# Reading a nanobody interface on an archaeal inosine/xanthosine triphosphatase

The binder covered a helix, the loop after it and a neighbouring strand-and-turn segment of a probable archaeal inosine/xanthosine triphosphatase. This surface mixed hydrophobic side chains with glycines, which leave the backbone exposed. All structures and binding outcomes described here came from computation rather than measurement.

Target sequence: MEVAVGSENPVKVNAAGAVFKKAFPTADVSVFGVSVQSGVPEQPLEADVAHGARNRALAAIGARGSDYGVGIEAGIIFEPHMNEHIDVQYCCVIDKTGHATWGIGPGFCYPPEVLRQVNDGRTVGEAMSDISQENRIGSRGGAIGYLSKGLMDRIALTEQAVTMALIPRIRSELYSAAPKRRATC

Starting nanobody (VHH): QVQLVESGGGSVQAGGSLRLSCAASGVTDSIFFMGWFRQAPGKQREFVAAIFIEGGNTYYADSVKGRFTITRDNAKNTMYLQMDSLKPEDTAVYYCNANAPEGESRSDSYWGQGTQVTVSS

Computed backbone of the complex, before any changes:
């Protein structure tokens, strides 16, 4: 089983690898990153988060011809019922039949100053570096590691998004039922 | 083992149309994916459109959705990209891509030589 991740970011590649190996423990899983264009801004907002994840998955499977293409994109969405802007990670997994499965990882709210700087055209990583006065916030635990005081890190957060995207494949017997009118999630 | 030949590139004014073709030859009966990628000068190659042979699912980059249409001729192993409402930002070299099995458990990716599309403002 070969899995292409549409990023060379070690957090994304390692998270996908860990989850695929756990999800398919009898398979010989090989996971690697592919440098791709997401087709979205560096700090994705709203629909661009999902578009970036899908574009990365398609570019990865197209560039390598793997069994799976995986796209992971983090960004900010507005949740109107909460009246809050939420960090989310979207994960898209595409197989050789072109079937896509999706997951959304846990979301959290940013401090207002982070959101203000993002509105001014900065990334979350840049804004968090200013607030935390740490030069390595984006390369270690990320914003979640700092804001949660270590209760959660970016790797764990990313693994949850991948896990969600794999649920229909882990229990494929339940999701592939015979009637042609049954759709995936 | 799979050869891909693109055609249909050229120059057109903004708002115009072009149709790209990609003919696959060689060991083609196991191709499961065909797609178009493009590369503008100084940029990485980016995904444009794809068709999955089983099931016929199609996908588009958001920048081309609604303007570009990918189709496949079942009889000829030929893929087409109809490009309508062309914009100057569509200017790039367009590459045909196909994926087929390498042996029983692996897939391999094949690329055409590329065809230039130039859209004048």
């Amino acid at each position: 089983m070969e899995v292409a991740v549409g990023s060379e970011n070690p957090v994304k590649v390692n998270a996908a690898g860990a989850v695929f190996k756990k999800a398919f423990p009898t398979a010989d899983v090989s996971v690697f990153g592919v440098s791709v264009q997401s087709g979205v801004p560096e700090q994705p907002l709203e629909a661009d988060v999902a578009h970036g994840a899908r574009n990365r998955a398609l570019a990865a499977i197209g560039a390598r011809g793997s069994d799976y293409g995986v796209g992971i994109e983090a960004g900010i969405i507005f949740e109107p019922h909460m009246n809050e802007h939420i960090d989310v990670q979207y994960c898209c997994v595409i197989d050789k039949t072109g079937h896509a499965t999706w997951g959304i990882g846990p979301g959290f709210c940013y401090p207002p100053e982070v959101l203000r700087q993002v509105n001014d055209g900065r990334t979350v990583g840049e804004a968090m570096s200013d607030i935390s006065q740490e030069n390595r916030i984006g390369s270690r635990g990320g914003a979640i590691g700092y804001l949660s005081k270590g209760l959660m890190d970016r790797i764990a957060l990313t693994e949850q998004a991948v896990t969600m995207a794999l649920i229909p494949r882990i229990r494929s017997e339940l999701y592939s039922a015979a009637p042609k009118r049954r759709a995936t999630c | 083992q799979v050869q891909l030949v693109e055609s249909g590139g050229g120059s057109v004014q903004a708002g115009g149309s072009l149709r790209l073709s990609c003919a696959a030859s060689g060991v083609t009966d196991s191709i499961f994916f065909m797609g178009w990628f493009r590369q503008a000068p100084g940029k990485q190659r980016e995904f444009v459109a794809a068709i999955f042979i089983e099931g016929g699912n199609t996908y588009y980059a958001d920048s081309v959705k609604g303007r570009f249409t990918i189709t496949r001729d079942n009889a000829k192993n030929t893929m087409y990209l109809q490009m309508d409402s062309l914009k100057p930002e569509d200017t790039a070299v367009y590459y045909c891509n196909a994926n087929a099995p390498e042996g029983e458990s692996r897939s391999d990716s094949y690329w055409g030589q590329g065809t230039q599309v130039t859209v004048s403002s």

Numbering is sequential along each chain. Replacements always refer to the binder, and each candidate was made from and compared with the template, the best design up to that point.

## F32W

F32W, in CDR1, was predicted to improve binding greatly. Phenylalanine had rested only against the target's Lys96, whereas tryptophan also reached Ile61 and Gly65. The larger ring probably helped by bridging the helix and both nearby loops. The binder's Trp111 also gained contact with target Ala63, and this candidate became the template.

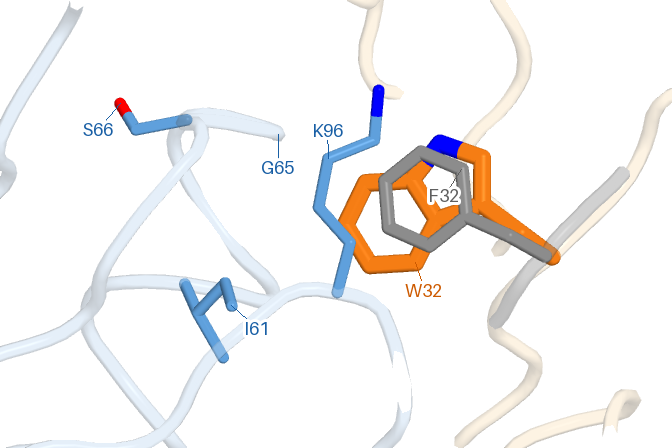
F32W, with the old side chain in gray, the new one in orange and target Ile61, Gly65, Ser66 and Lys96 in blue. In every panel, a dashed line is a polar contact in that particular model; some don't hold up in repeat predictions, and the text doesn't count them.

## F52T+S105N

With F52T in CDR2 and S105N in CDR3, predicted binding was far weaker. Phe52 had lain against the target's Leu58, Ile94 and Lys96 through Gly98, while Ser105 had no steady partner. The candidate could not be placed reliably. Losing the ring was the likelier cause, although the two replacements were not separated.

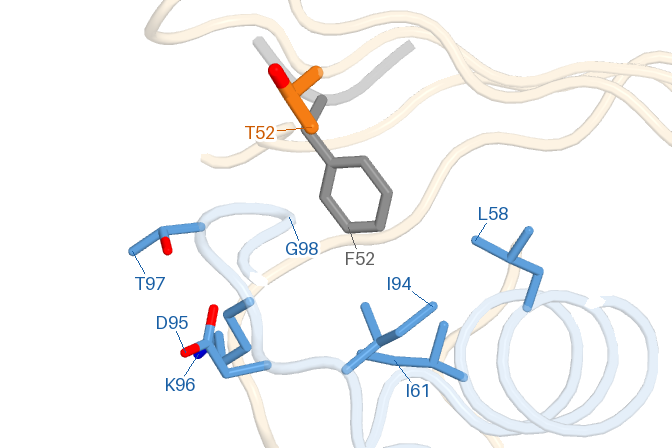
F52T overlaid on the template's pose, near target Leu58, Ile61, Ile94 and Lys96.

## Y59V

The CDR2 replacement Y59V was expected to hurt considerably. Tyrosine had covered the target's Arg54, Leu58 and Gly98 and hydrogen-bonded to the Gly98 backbone. Valine touched only Leu58, and binder Asp62 lost its hydrogen bond to target His51. A short side chain branched next to the backbone probably fitted this patch poorly.

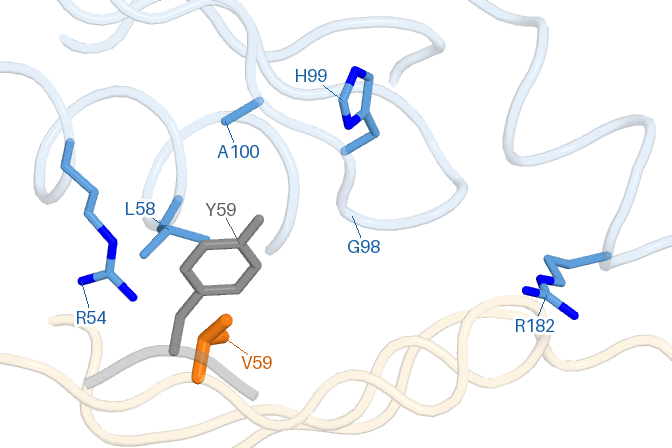
Y59V beside target Arg54, Leu58 and Gly98.

## G55S

Predicted binding was stronger with G55S, in CDR2. Glycine had made no steady contact, but serine formed a hydrogen bond to the backbone of target Thr97. That bond apparently outweighed one lost between binder Ser109 and the target's Ala63 backbone. Ser55 joined Trp32 in the template.

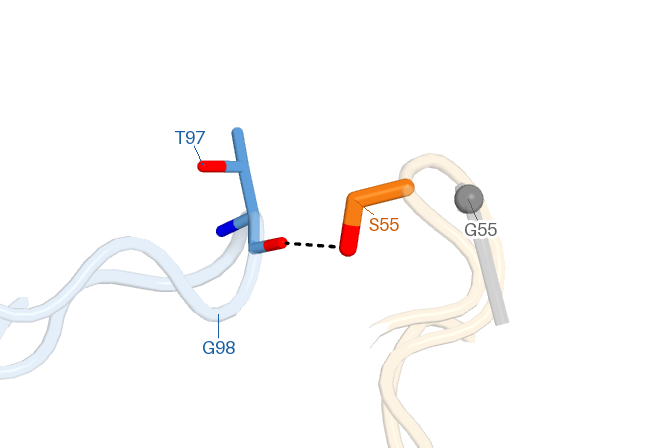
G55S beside target Thr97 and Gly98.

## Y59V

Tried on the updated template, Y59V was again predicted to impair binding severely. Tyrosine had held the same contacts with target Arg54, Leu58 and Gly98, and this time valine left the binding position uncertain. The added serine did not compensate.

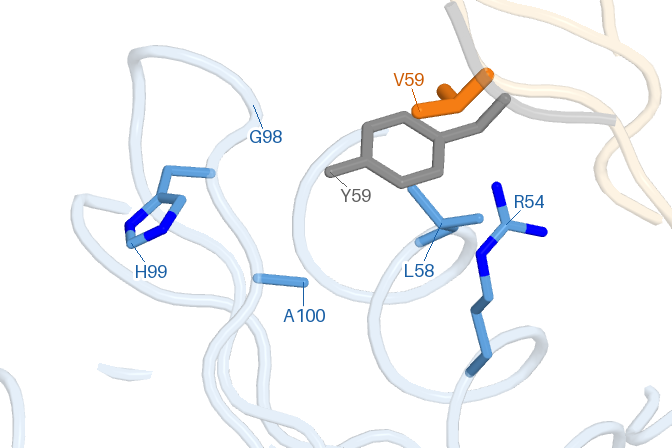
Y59V with target Arg54, Leu58, Gly98, His99 and Ala100.

## F33P+N97L

F33P in CDR1 and N97L in CDR3 were together expected to hurt badly. Both original residues had met target Gly62, Phe33 by packing and Asn97 through a backbone hydrogen bond. No dependable complex emerged. Proline removes the ring and constrains the chain, while leucine's side chain cannot hydrogen-bond, so either could have been responsible.

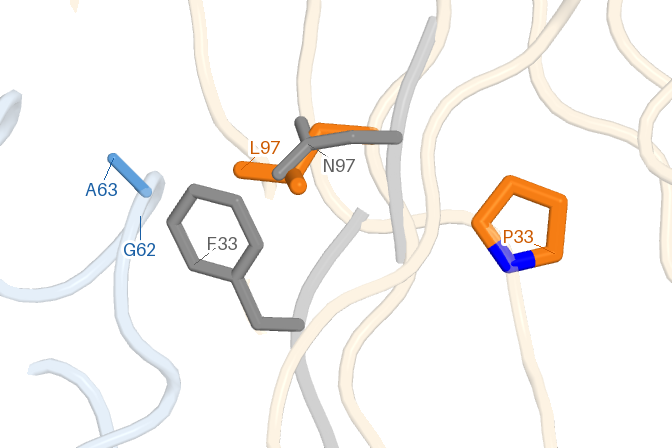
F33P and N97L overlaid on the template's pose, near target Gly62 and Ala63.

## S55A

S55A made predicted binding weaker. Alanine only grazed target Thr97, where serine had bonded to the backbone, and binder Phe52 lost contact with target Ile61. Since alanine is serine without its hydroxyl, that group probably explained serine's advantage.

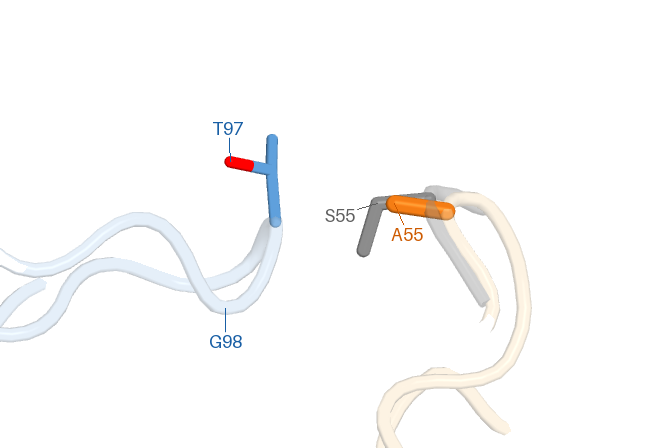
S55A next to target Thr97 and Gly98.

## N99D

In CDR3, N99D was predicted to impair binding sharply. Asparagine had hydrogen-bonded to the backbone of target Ile61 and Gly62 and leaned on Gly65, but the aspartate candidate had no trustworthy placement. Backbone carbonyls near the end of a helix welcome hydrogen-bond donors. Aspartate keeps asparagine's shape but swaps its donor for a negative charge, a likely mismatch.

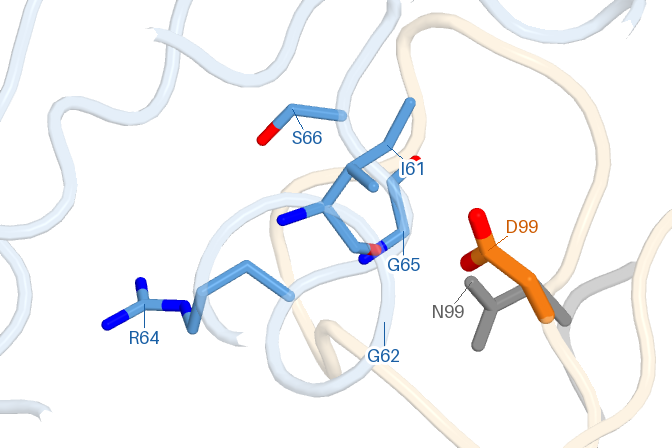
N99D overlaid on the template's pose, near target Ile61, Gly62 and Gly65.

## Y59L+S107P

Predicted binding was much weaker for Y59L combined with the CDR3 replacement S107P. Tyr59 had covered target Arg54, Leu58 and Gly98, and Ser107 had touched target Gly65. The resulting arrangement was uncertain, and this candidate alone could not distinguish the loss of tyrosine from proline's effect on the loop.

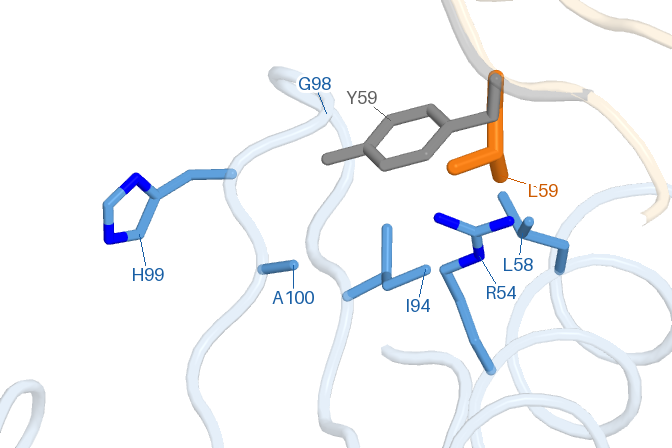
Y59L overlaid on the template's pose, near target Arg54, Leu58 and Gly98.

## S55Y

S55Y was expected to hurt a great deal. Serine had bonded to the target's Thr97 backbone, whereas tyrosine yielded no convincing complex. Tyrosine also has a hydroxyl, but holds it at the far end of a bulky ring, probably too distant for the same bond.

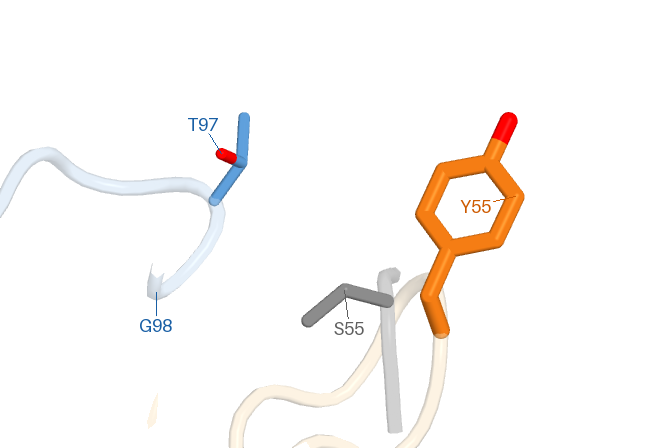
S55Y overlaid on the template's pose, near target Thr97 and Gly98.

## F52R

F52R was predicted to impair binding heavily. Phenylalanine had nestled among the target's Leu58, Ile61, Ile94 and Lys96 through Gly98, and the arginine candidate could not be positioned with confidence. A flexible, positively charged side chain likely suited this largely hydrophobic patch poorly, especially beside a lysine.

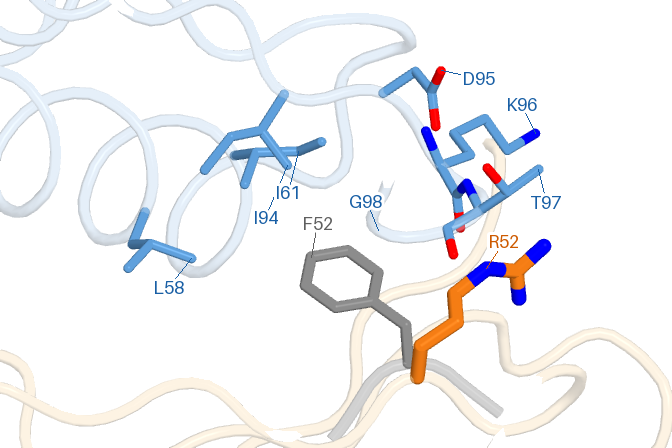
F52R overlaid on the template's pose, near target Leu58, Ile61, Ile94 and Lys96.

## Y59D+N99K

The pair Y59D+N99K left predicted binding far weaker. Tyr59 had packed around target Leu58, and Asn99 had bonded to the backbone of target Ile61 and Gly62. Both became charged residues of different shape, and no reliable pose remained. Their separate effects could not be told apart.

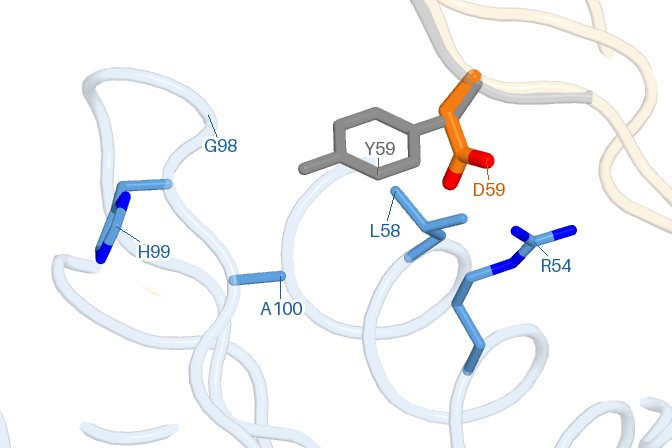
Y59D overlaid on the template's pose, near target Arg54, Leu58 and Gly98.

## T58Y+E102R

T58Y in CDR2 and E102R in CDR3 were jointly predicted to improve binding. Neither position touched the target steadily before or after, so direct contacts did not explain the gain, and neither replacement could be credited alone.

In the binder's framework, Gln44 gave up a hydrogen bond to target Gln37 but gained contact with Ser35 and a bond to the Val36 backbone. Binder Arg45 also formed a backbone-to-backbone bond with target Gln37. Both replacements were carried into the template.

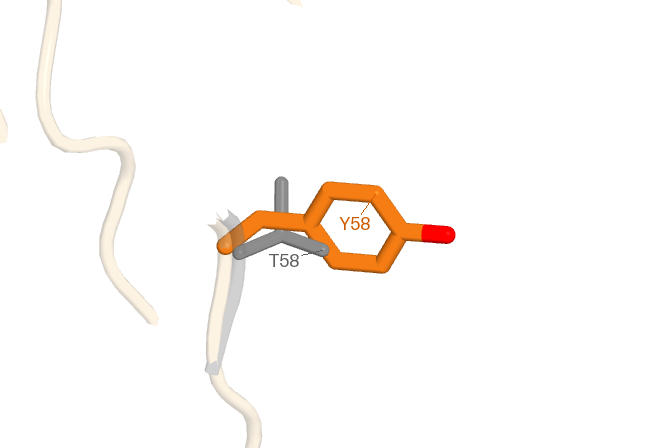
T58Y, with no target residue close enough to be drawn.

## F52L+S107N

F52L together with S107N was expected to hurt markedly. Phe52 had filled the patch around target Leu58, Ile61 and Ile94, and Ser107 had rested on target Gly65. The candidate's placement was doubtful. Leucine is hydrophobic but lacks the ring's broad face, which may have mattered, though Asn107 could also have contributed.

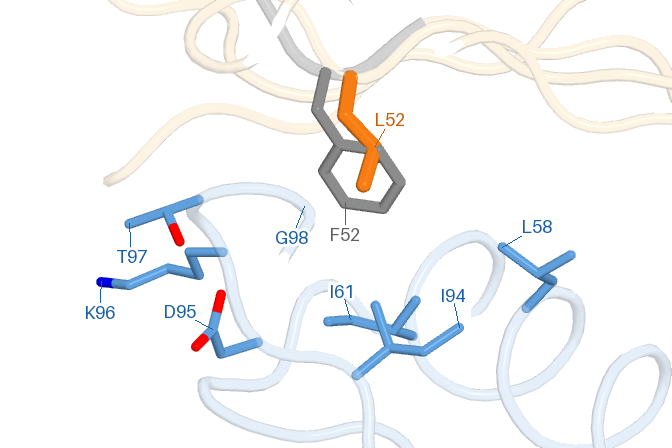
F52L among target Leu58, Ile61, Ile94 and Lys96.

## F52H

With F52H, predicted binding was far weaker. Histidine retained a flat ring, yet gave no dependable complex at the target's Leu58, Ile61 and Ile94 patch. Its ring is smaller and more polar, which suggested that this position needed phenylalanine's size and hydrophobicity together.

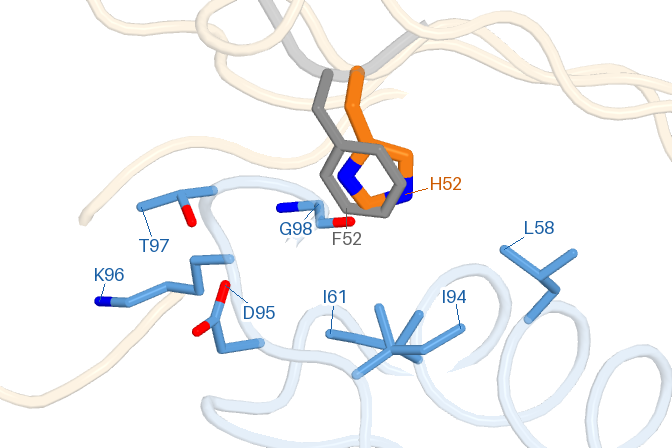
F52H among target Leu58, Ile61, Ile94 and Lys96.

## N99H

N99H was predicted to impair binding. Histidine kept the packing on target Gly65 and the backbone bond to Gly62, but exchanged the Ile61 bond for one to Gly65. The binder's Gln44 and Asp62 gained hydrogen bonds to target Gln37 and Asn55, respectively. However, the backbone bonds to target Val36 and Gln37 disappeared, as did binder Phe37's contact with target Ala59. The bulkier donor may have shifted the binder's seating.

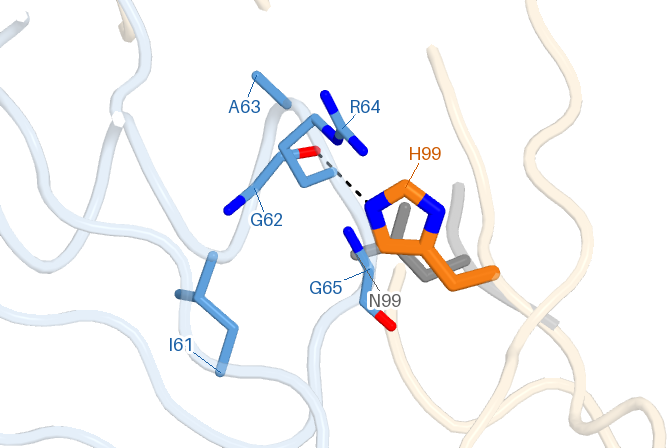
N99H beside target Ile61, Gly62 and Gly65.

## N99T

Predicted binding was also weaker with N99T. Threonine still touched target Gly65 but made neither of asparagine's backbone bonds, probably because it was too short. Binder Phe37 also lost contact with target Gly62, and binder Asn57 lost its bond to the target's Gly98 backbone.

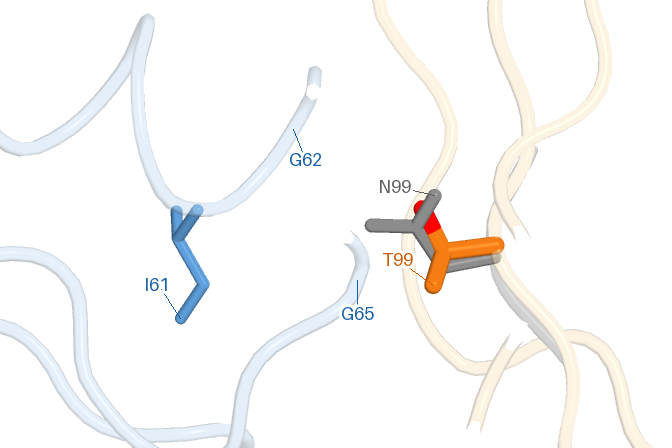
N99T beside target Ile61, Gly62 and Gly65.

## Y59L

Y59L on its own left predicted binding essentially unchanged, and the template kept tyrosine. Leucine retained only the packing on target Gly98. Binder Lys43 and Ser55 gained packing on target Gln37 and Thr97, respectively, while binder Gln44, Phe52 and Asn57 lost contacts with target Val36, Ile61 and Gly98.

The contacts did not explain why leucine fared better than valine, but tyrosine's hydrogen bond was evidently dispensable here. The result also cast suspicion on proline in Y59L+S107P, although that candidate had a different template.

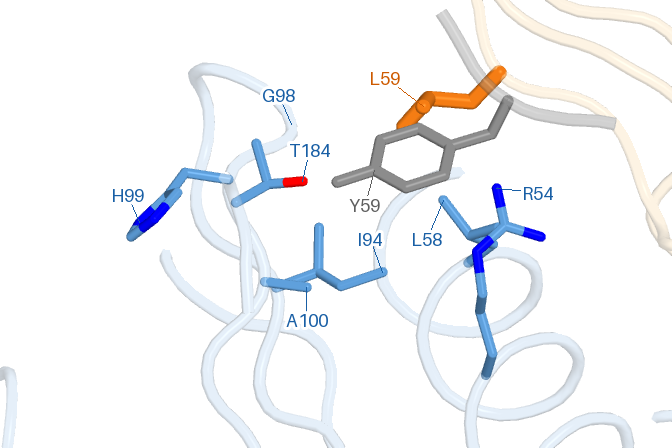
Y59L beside target Arg54, Leu58 and Gly98.

## The resulting design

The best design carried F32W+G55S+T58Y+E102R. Its predicted binding was far stronger than that of the starting nanobody, and its interface was modelled with confidence.

Final sequence: QVQLVESGGGSVQAGGSLRLSCAASGVTDSIWFMGWFRQAPGKQREFVAAIFIESGNYYYADSVKGRFTITRDNAKNTMYLQMDSLKPEDTAVYYCNANAPRGESRSDSYWGQGTQVTVSS

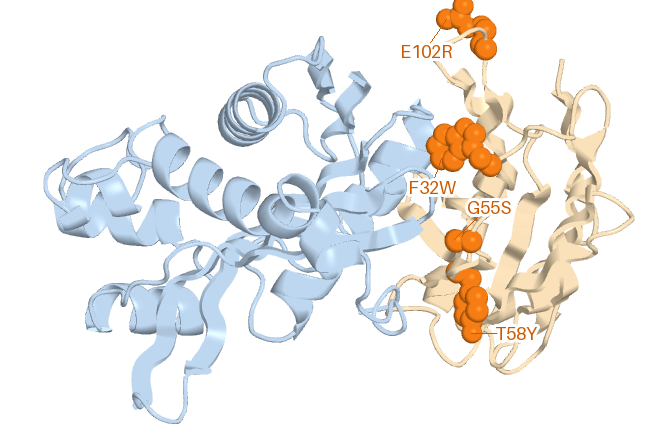
The final complex, with the target in pale blue, the binder in pale orange and the side chains that differ from the start as orange spheres.

## What this target wants from a binder

The predictions favored broad aromatic side chains at two binder positions: tryptophan at 32, spanning target Ile61, Gly65 and Lys96, and phenylalanine at 52, against target Leu58, Ile61 and Ile94. Position 59 accepted tyrosine or, in the last template, leucine.

Against exposed target backbone, they favored compact, neutral hydrogen-bonding residues: serine at 55 for target Thr97, and asparagine at 99 for target Ile61 and Gly62. Binder Phe33 and Asn97 also met target Gly62, though they were only replaced together. Tyr58 and Arg102 were favored as a pair, without direct contacts. The framework added packing through Phe37 and Phe47 and a salt bridge from Asp62 to target Arg54, none of them probed by replacement.

The predictions argued against polar or charged residues at 52, valine at 59, and either losing the hydroxyl or adding a bulky ring at 55. At 99, aspartate fared worst among the single replacements, and neither histidine nor threonine matched asparagine.